The target is an HPt domain-containing protein from Marispirochaeta aestuarii, and the sequence used here may be just one domain of it. The binder is a nanobody of 123 residues, numbered sequentially along its chain rather than by an antibody scheme.

Target sequence: METPFNQSMLQEIYEGDTDLFMELMEMVQNRVFDDMEEIRTLIRRNEHRQLRHKVHQTKSMLVSIAAGPSVSAAENLEAAVREGRDAEYSSLFSSLVFEIRALIAYYKEGNWRSHF

Starting nanobody: QVQLVESGGGLVQAGGSLRLSCTASGRTEGFIFVAWFRQAPGKERDRVSAIGWELGYTWYHDSVKGRFTISRDNAKNTVYLQMNSLKPEDTAVYYCAAFQYPSGHLTPADSYWGQGTQVTVSS

The predicted pose of the binder on its target:
């Protein structure tokens, strides 16, 4: 089972500062699903410029918490948007949502602390 | 290559203010966030504040909330730390660090550190 957080990035970025990480995770939890709804709407309305921007913002947020699998899913969607491969948007978006849900569930279980 | 240069440190009386600057040169594409750290003699290095390079979200250590403000000017590749209501306990060497995500790959972020700037707060 692959963990939702990249351990070496967590250690490098946070250096054991669980308070900083928890504060950033609180920010992510409070906004990420609203961001997912915005992306879904932008895909449906075919608003490519705004979609590219919002996917990039979402990736940047996920990188800041070292969320490796979620970052990979966001990168795949970002690349498809950049290249206009709109037949892939729904599938790649679904993968991103899945990884984000797995990330949040893992965080709430508390086992992420073993990476600090 | 990325280089960071801090400036703005100095000696100030308690209650005073200083503004630190951290200017990045080189390839800044892929910066995730920039953080200020401080280290007093005999103490471990603490993260003081951080700012998201593109998204602008900010974080502050509890000991500085309400007194310090981090901001950025991406046109100048510069991050600022405005330090108000300074206390003797704020005396430390202040370092800026940038964390950069390599394009196209899921690898550990590269980190770059400045040389540090001394802040001394007299009572």
């Amino acid at each position: 089972m692959e963990t939702p957080f990249n351990q070496s990035m967590l250690q490098e970025i946070y250096e054991g500062d669980t308070d900083l990480f928890m504060e950033l995770m609180e920010m992510v939890q409070n906004r990420v699903f609203d961001d997912m709804e915005e992306i879904r709407t932008l895909i449906r309305r075919n608003e490519h410029r705004q979609l590219r921007h919002k996917v990039h913002q979402t990736k940047s947020m996920l990188v800041s918490i070292a969320a490796g699998p979620s970052v990979s899913a966001a990168e795949n969607l970002e690349a498809a948007v950049r290249e206009g491969r709109d037949a892939e948007y729904s599938s790649l978006f679904s993968s991103l949502v899945f990884e984000i849900r797995a990330l949040i569930a893992y965080y709430k279980e508390g086992n992420w602390r073993s990476h600090f | 290559q990325v280089q960071l240069v801090e400036s703005g440190g100095g000696l100030v009386q308690a209650g005073g203010s200083l503004r630190l600057s951290c200017t990045a040169s080189g390839r800044t594409e892929g910066f995730i966030f920039v953080a200020w750290f401080r280290q007093a003699p005999g103490k471990e290095r603490d993260r003081v504040s951080a700012i998201g390079w593109e998204l602008g979200y900010t974080w502050y250590h509890d000991s500085v909330k309400g007194r310090f403000t981090i901001s950025r000017d991406n046109a100048k590749n510069t991050v600022y730390l405005q330090m108000n209501s300074l206390k003797p306990e704020d005396t430390a060497v202040y370092y800026c660090a940038a964390f950069q995500y390599p394009s196209g790959h899921l690898t550990p972020a590269d980190s770059y550190w400045g040389q540090g700037t001394q802040v001394t707060v007299s009572s």

The site on the target is mostly helical. It includes hydrophobic residues such as M9, I13, L20, L24, M27, M61 and V63, alongside polar ones such as E12, E23, H56, S60 and E75, with E15 and D17 in a loop.

Every structure here is computed, and every outcome rests on a prediction model's score for the interface, not on a measurement. Each variant is compared with the working design, meaning the best one so far. At first that is the starting nanobody, which the model cannot place on the target with confidence.

## Variant 1: D110E

D110E lengthens an acidic side chain in the binder's CDR3 by one carbon. The original aspartate has no contacts we can trust. Predicted binding stays about the same, and the placement remains uncertain. The edit is not kept.

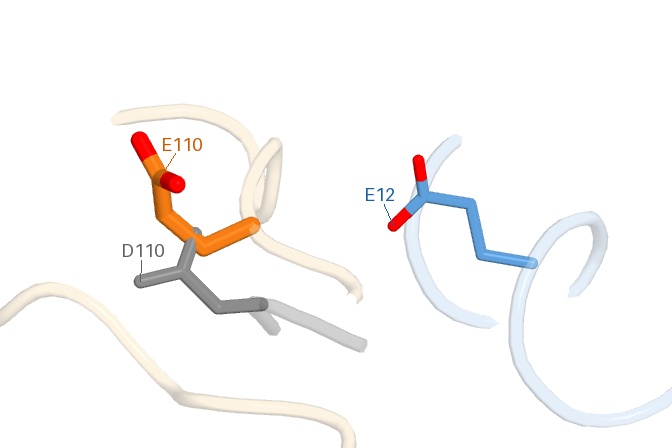
D110E is shown near target E12, with the old side chain in gray, the new one in orange and target residues in blue. Throughout, dashed lines are the polar contacts of just the one model drawn; a bond that most other predictions lack is treated as absent in the text.

## Variant 2: W59N

In the binder's CDR2, W59N replaces a large aromatic residue, whose partners are not yet known, with a small amide. The variant is predicted to bind worse and is dropped. It has no reliable pose either, so contacts cannot explain the decline.

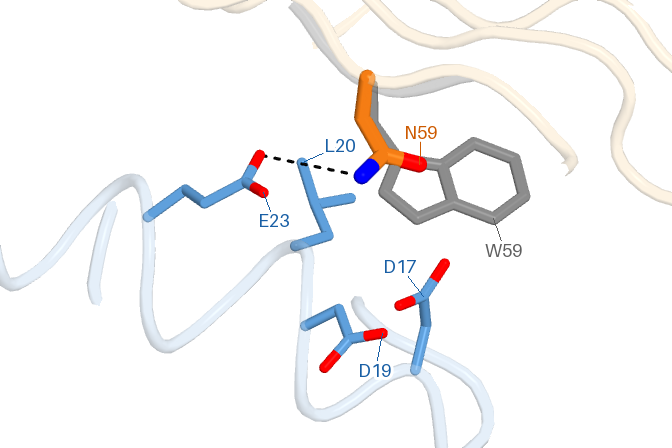
W59N is shown with target D17, D19, L20 and E23, the old binder laid onto the new pose.

## Variant 3: W59A

W59A cuts the same unplaced tryptophan down to a methyl group. By the score, this variant is roughly level with the working design. Its position on the target is still unresolved, so the tie says little about what a docked binder needs here. W59 stays.

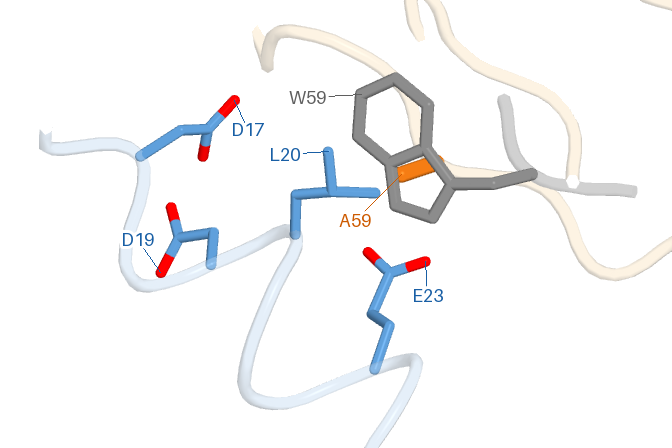
W59A is shown with target D17, D19, L20 and E23.

## Variant 4: S111N

S111N trades a CDR3 serine with no established contacts for a somewhat larger polar residue. Predicted binding is essentially unchanged. No dependable pose emerges, and the serine is retained.

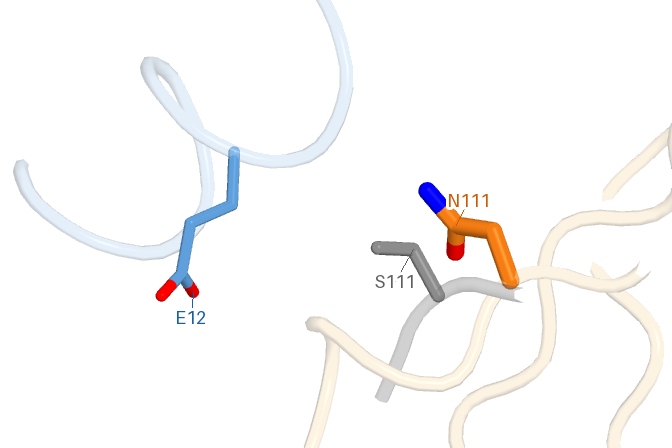
S111N is shown near target E12.

## Variant 5: L55S

L55S turns a hydrophobic CDR2 residue, also without known partners, into a small polar one. The result is inferior by the score and is set aside. Losing nonpolar surface may be the cause, though neither design has a pose firm enough to check.

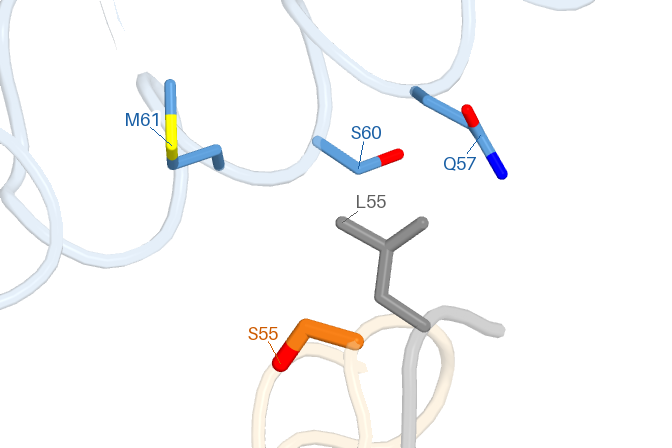
L55S is shown with target Q57, S60 and M61.

## Variant 6: W59K

W59K puts a flexible, positively charged side chain in place of the CDR2 tryptophan, whose contacts are still undefined. This variant is predicted to bind worse, so it is discarded. The site has several acidic residues, but adding a positive charge here does not settle the binder onto it.

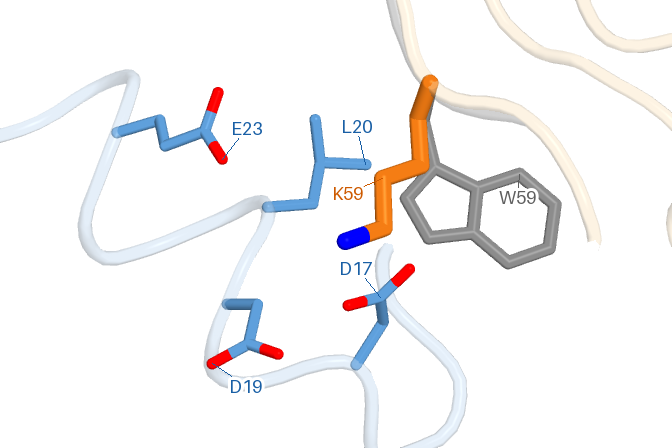
W59K is shown with target D17, D19, L20 and E23, the old binder laid onto the new pose.

## Variant 7: Y57T

Y57T exchanges a CDR2 tyrosine, with no trustworthy contacts so far, for a short, branched threonine. It comes out inferior by the score and is not kept. The ring may offer useful packing surface, but the placement is too uncertain to show it.

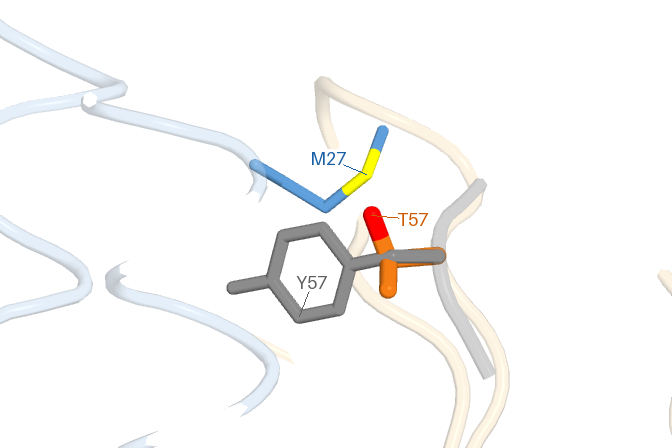
Y57T is shown near target M27, the old binder laid onto the new pose.

## Variant 8: F33H

In the binder's CDR1, F33H replaces a phenylalanine of unknown contacts with a smaller, more polar ring. The variant is predicted to bind far better and becomes the working design.

The model now places the nanobody with confidence, yet H33 only grazes target I13, Y14 and L20. Such light contact does not explain so large a gain. One possibility is that histidine fits where phenylalanine was awkward, letting the neighboring loops settle against the target.

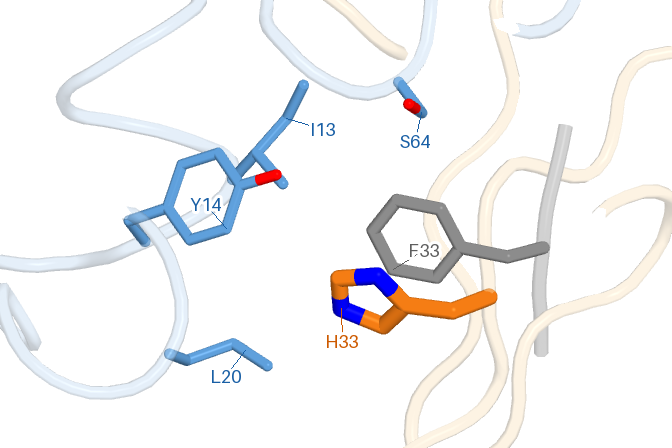
F33H is shown with target I13, Y14, L20 and S64.

## Variant 9: W59F

With F33H in place, binder W59 lies against target D17, L20 and E23 and hydrogen bonds to E23. W59F keeps an aromatic ring but makes it smaller. Predicted binding is far worse, and the edit is rejected.

The pose becomes uncertain again. Phenylalanine lacks both the breadth of tryptophan and its ring NH, and either could matter on this partly hydrophobic, partly acidic patch.

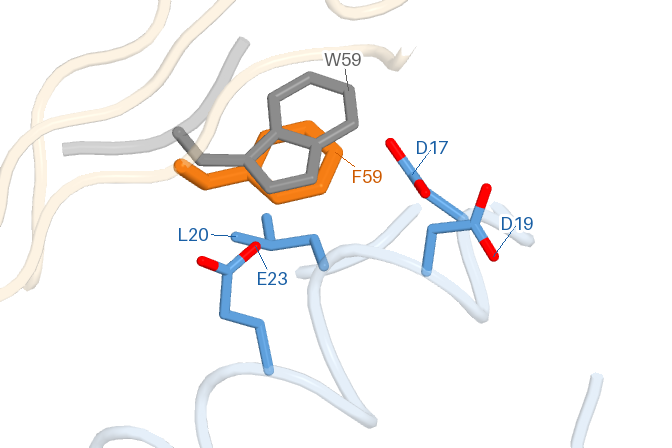
W59F is shown with target D17, D19, L20 and E23.

## Variant 10: W59Y

W59Y offers the same target patch of D17, L20 and E23 an aromatic ring with a hydroxyl. This variant is far inferior by the score, and W59 is retained.

Again no reliable pose remains. Tyrosine can donate a hydrogen bond, so the shape of tryptophan and the position of its donor probably matter. The earlier tie with alanine came before there was a defined interface to lose.

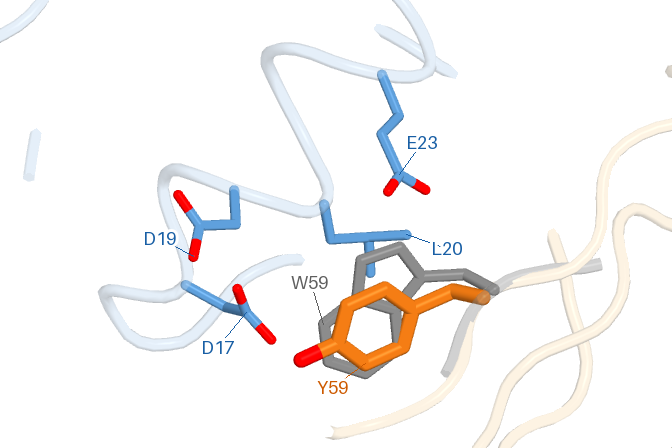
W59Y is shown with target D17, D19, L20 and E23.

## Variant 11: E54R

Binder E54, in CDR2, rests against target S60 and hydrogen bonds to it. E54R reverses its charge and lengthens it. The variant is predicted to bind far worse and is dropped.

The model can no longer dock it convincingly. Arginine cannot accept a hydrogen bond as a carboxylate does, and its bulk may fit poorly beside target S60 and H56.

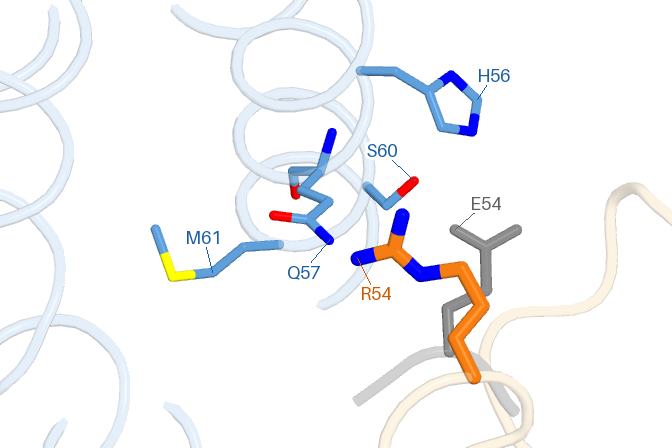
E54R is shown with target H56, Q57, S60 and M61, the variant laid onto the earlier design's pose.

## Variant 12: F99Y

F99Y adds a hydroxyl to a CDR3 ring that sits against target I13. By the score it makes little difference, so F99 stays.

The tyrosine keeps the I13 contact, reaches target E12 and hydrogen bonds to target E15. Meanwhile, binder Y101 loses its contact with target V71. These changes may cancel, and an exposed hydrogen bond often gains little because it replaces one with water.

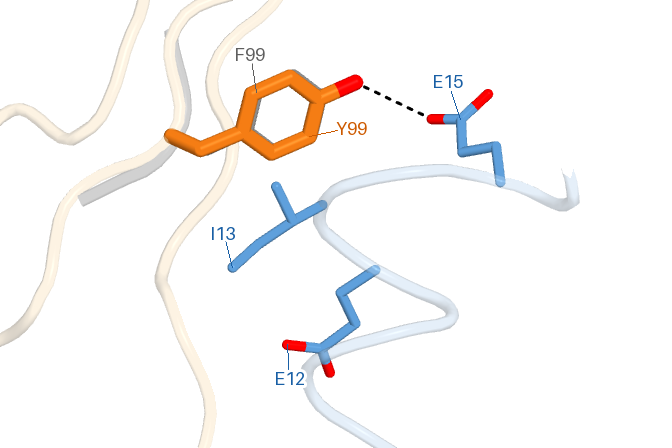
F99Y is shown with target E12, I13 and E15.

## Variant 13: L55F

Binder L55 nestles against target M27 and M61, and L55F swaps it for a larger, aromatic side chain. The variant is predicted to bind better, making F33H + L55F the working design.

F55 lies against target S60 and M61. Elsewhere, binder T107 gains contact with target N6, while binder Y101 moves off target M9. A broad ring probably covers this methionine-rich surface more fully, which also fits the poorer result with serine.

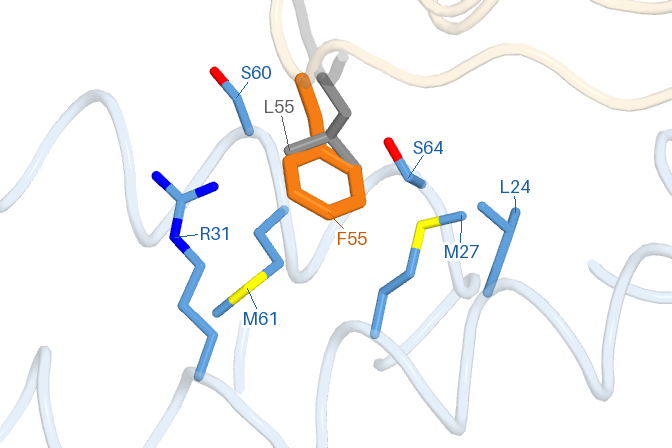
L55F is shown with target L24, M27, R31, S60, M61 and S64.

## Variant 14: Y57L

Binder Y57 now rests on target L24 and M27. Y57L keeps a hydrophobic side chain there but removes the ring. The result is far inferior by the score and is discarded.

The pose is no longer dependable. Since threonine also fared worse, this position seems to need the reach or flat face of a ring, and hydrophobicity alone appears insufficient.

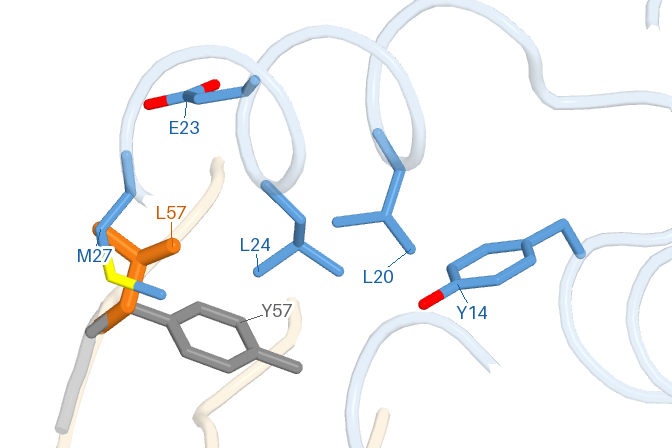
Y57L is shown with target Y14, L20, E23, L24 and M27.

## Variant 15: Y101F

In CDR3, Y101 leans on target V63 and hydrogen bonds to target E75. Y101F removes its hydroxyl. This variant is predicted to bind worse, so the tyrosine remains.

F101 contacts target M9 and V63 but cannot bond to E75, and binder W59 also loses its hydrogen bond to target E23. The hydroxyl probably anchors CDR3 in a way that extra nonpolar contact does not replace.

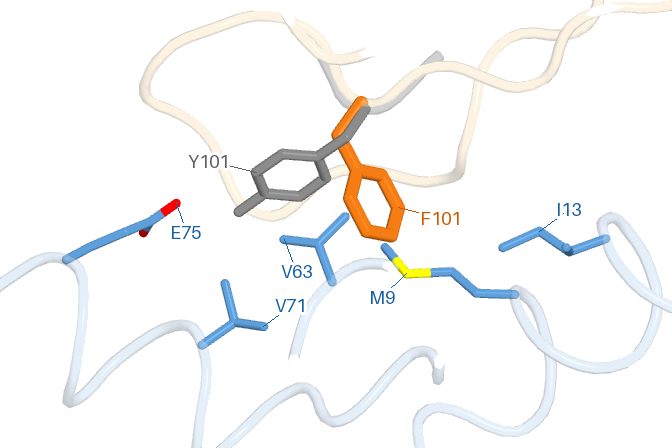
Y101F is shown with target M9, I13, V63, V71 and E75.

## Variant 16: T107N

Binder T107, in CDR3, hydrogen bonds to target N6 and sits against N6, S8 and M9. T107N substitutes another small polar residue. Predicted binding holds about steady, and the edit is not carried forward.

N107 only brushes target N6 and M9. Binder Y101 and P108 pick up target M9 and S8 respectively, while binder L106 loses target V71. The loop seems able to redistribute its contacts at little cost.

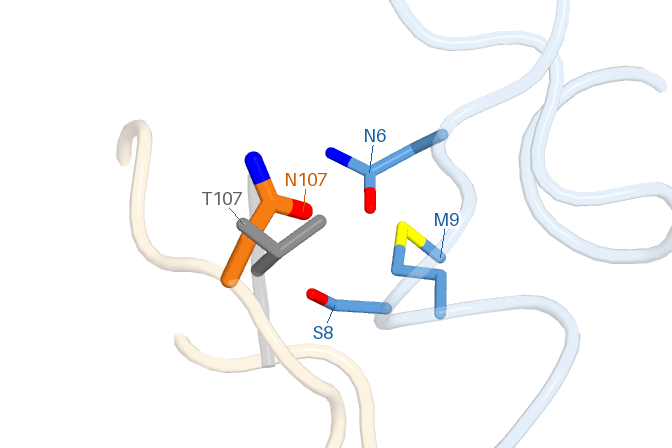
T107N is shown with target N6, S8 and M9.

## Variant 17: Y57F

Y57F removes the hydroxyl from the CDR2 ring that rests on target L24 and M27. The variant is superior by the score and becomes the working design.

F57 keeps both contacts. Elsewhere, binder Y101 gains target M9, P108 gains target S8, and S111 forms a backbone hydrogen bond to target E12, while T107 leaves target N6. Phenylalanine preserves the ring that threonine and leucine lacked, and probably suits this nonpolar patch better without a hydroxyl. The shifts in CDR3 may also contribute.

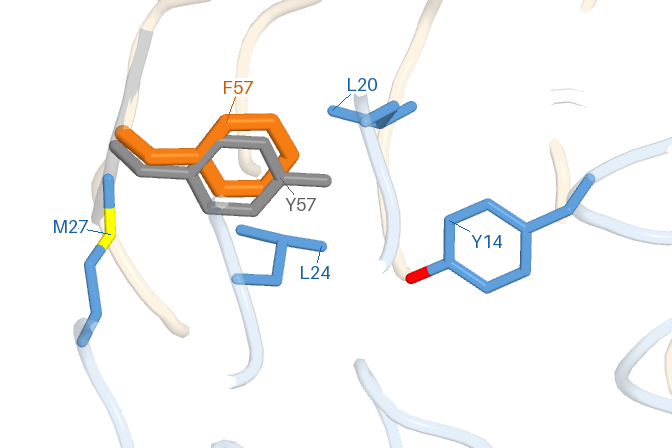
Y57F is shown with target Y14, L20, L24 and M27.

## What the target wants

The best design overall is F33H + L55F + Y57F. It is predicted to bind far better than the starting nanobody, and its modelled interface is confident.

Final nanobody: QVQLVESGGGLVQAGGSLRLSCTASGRTEGFIHVAWFRQAPGKERDRVSAIGWEFGFTWYHDSVKGRFTISRDNAKNTVYLQMNSLKPEDTAVYYCAAFQYPSGHLTPADSYWGQGTQVTVSS

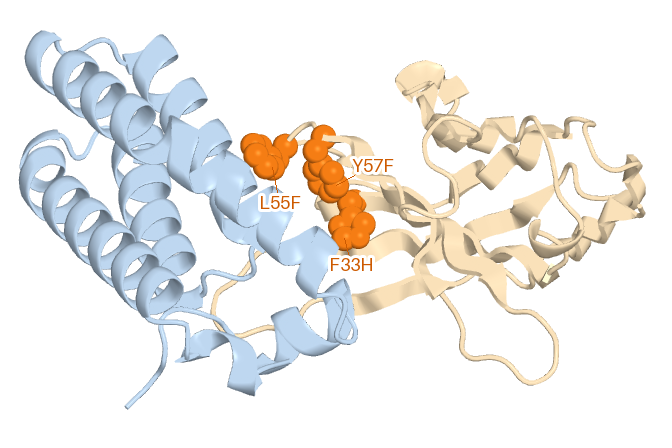
The whole final complex is shown with the target in pale blue, the binder in pale orange and the side chains that differ from the start as orange spheres.

The predictions favor aromatic rings in CDR2 over the target's hydrophobic surface. Binder F55 covers target M27 and M61, F57 covers L24 and M27, and W59 lies on L20 while hydrogen bonding to E23. In CDR1, histidine is strongly favored over phenylalanine at position 33, though its contribution may be indirect.

Polar anchors flank this packing. Binder E54 hydrogen bonds to target H56 and S60, and Y101 bonds to target E75 while resting on M9, V63 and V71. Binder F99 and S111 meet target E12, and both 99 and 107 tolerate the conservative swaps tried.

Other modelled contacts were never varied. Binder I32 and A109 join F99 on target I13, and framework residues R45 and R47 form salt bridges with target E15 and D17 respectively.

The predictions argue against serine at binder position 55, threonine or leucine at 57, smaller rings at 59 and arginine at 54. They also favor judging each hydroxyl by its surroundings: keep it at 101, where it meets a carboxylate, and omit it at 57, where the ring lies on leucine and methionine.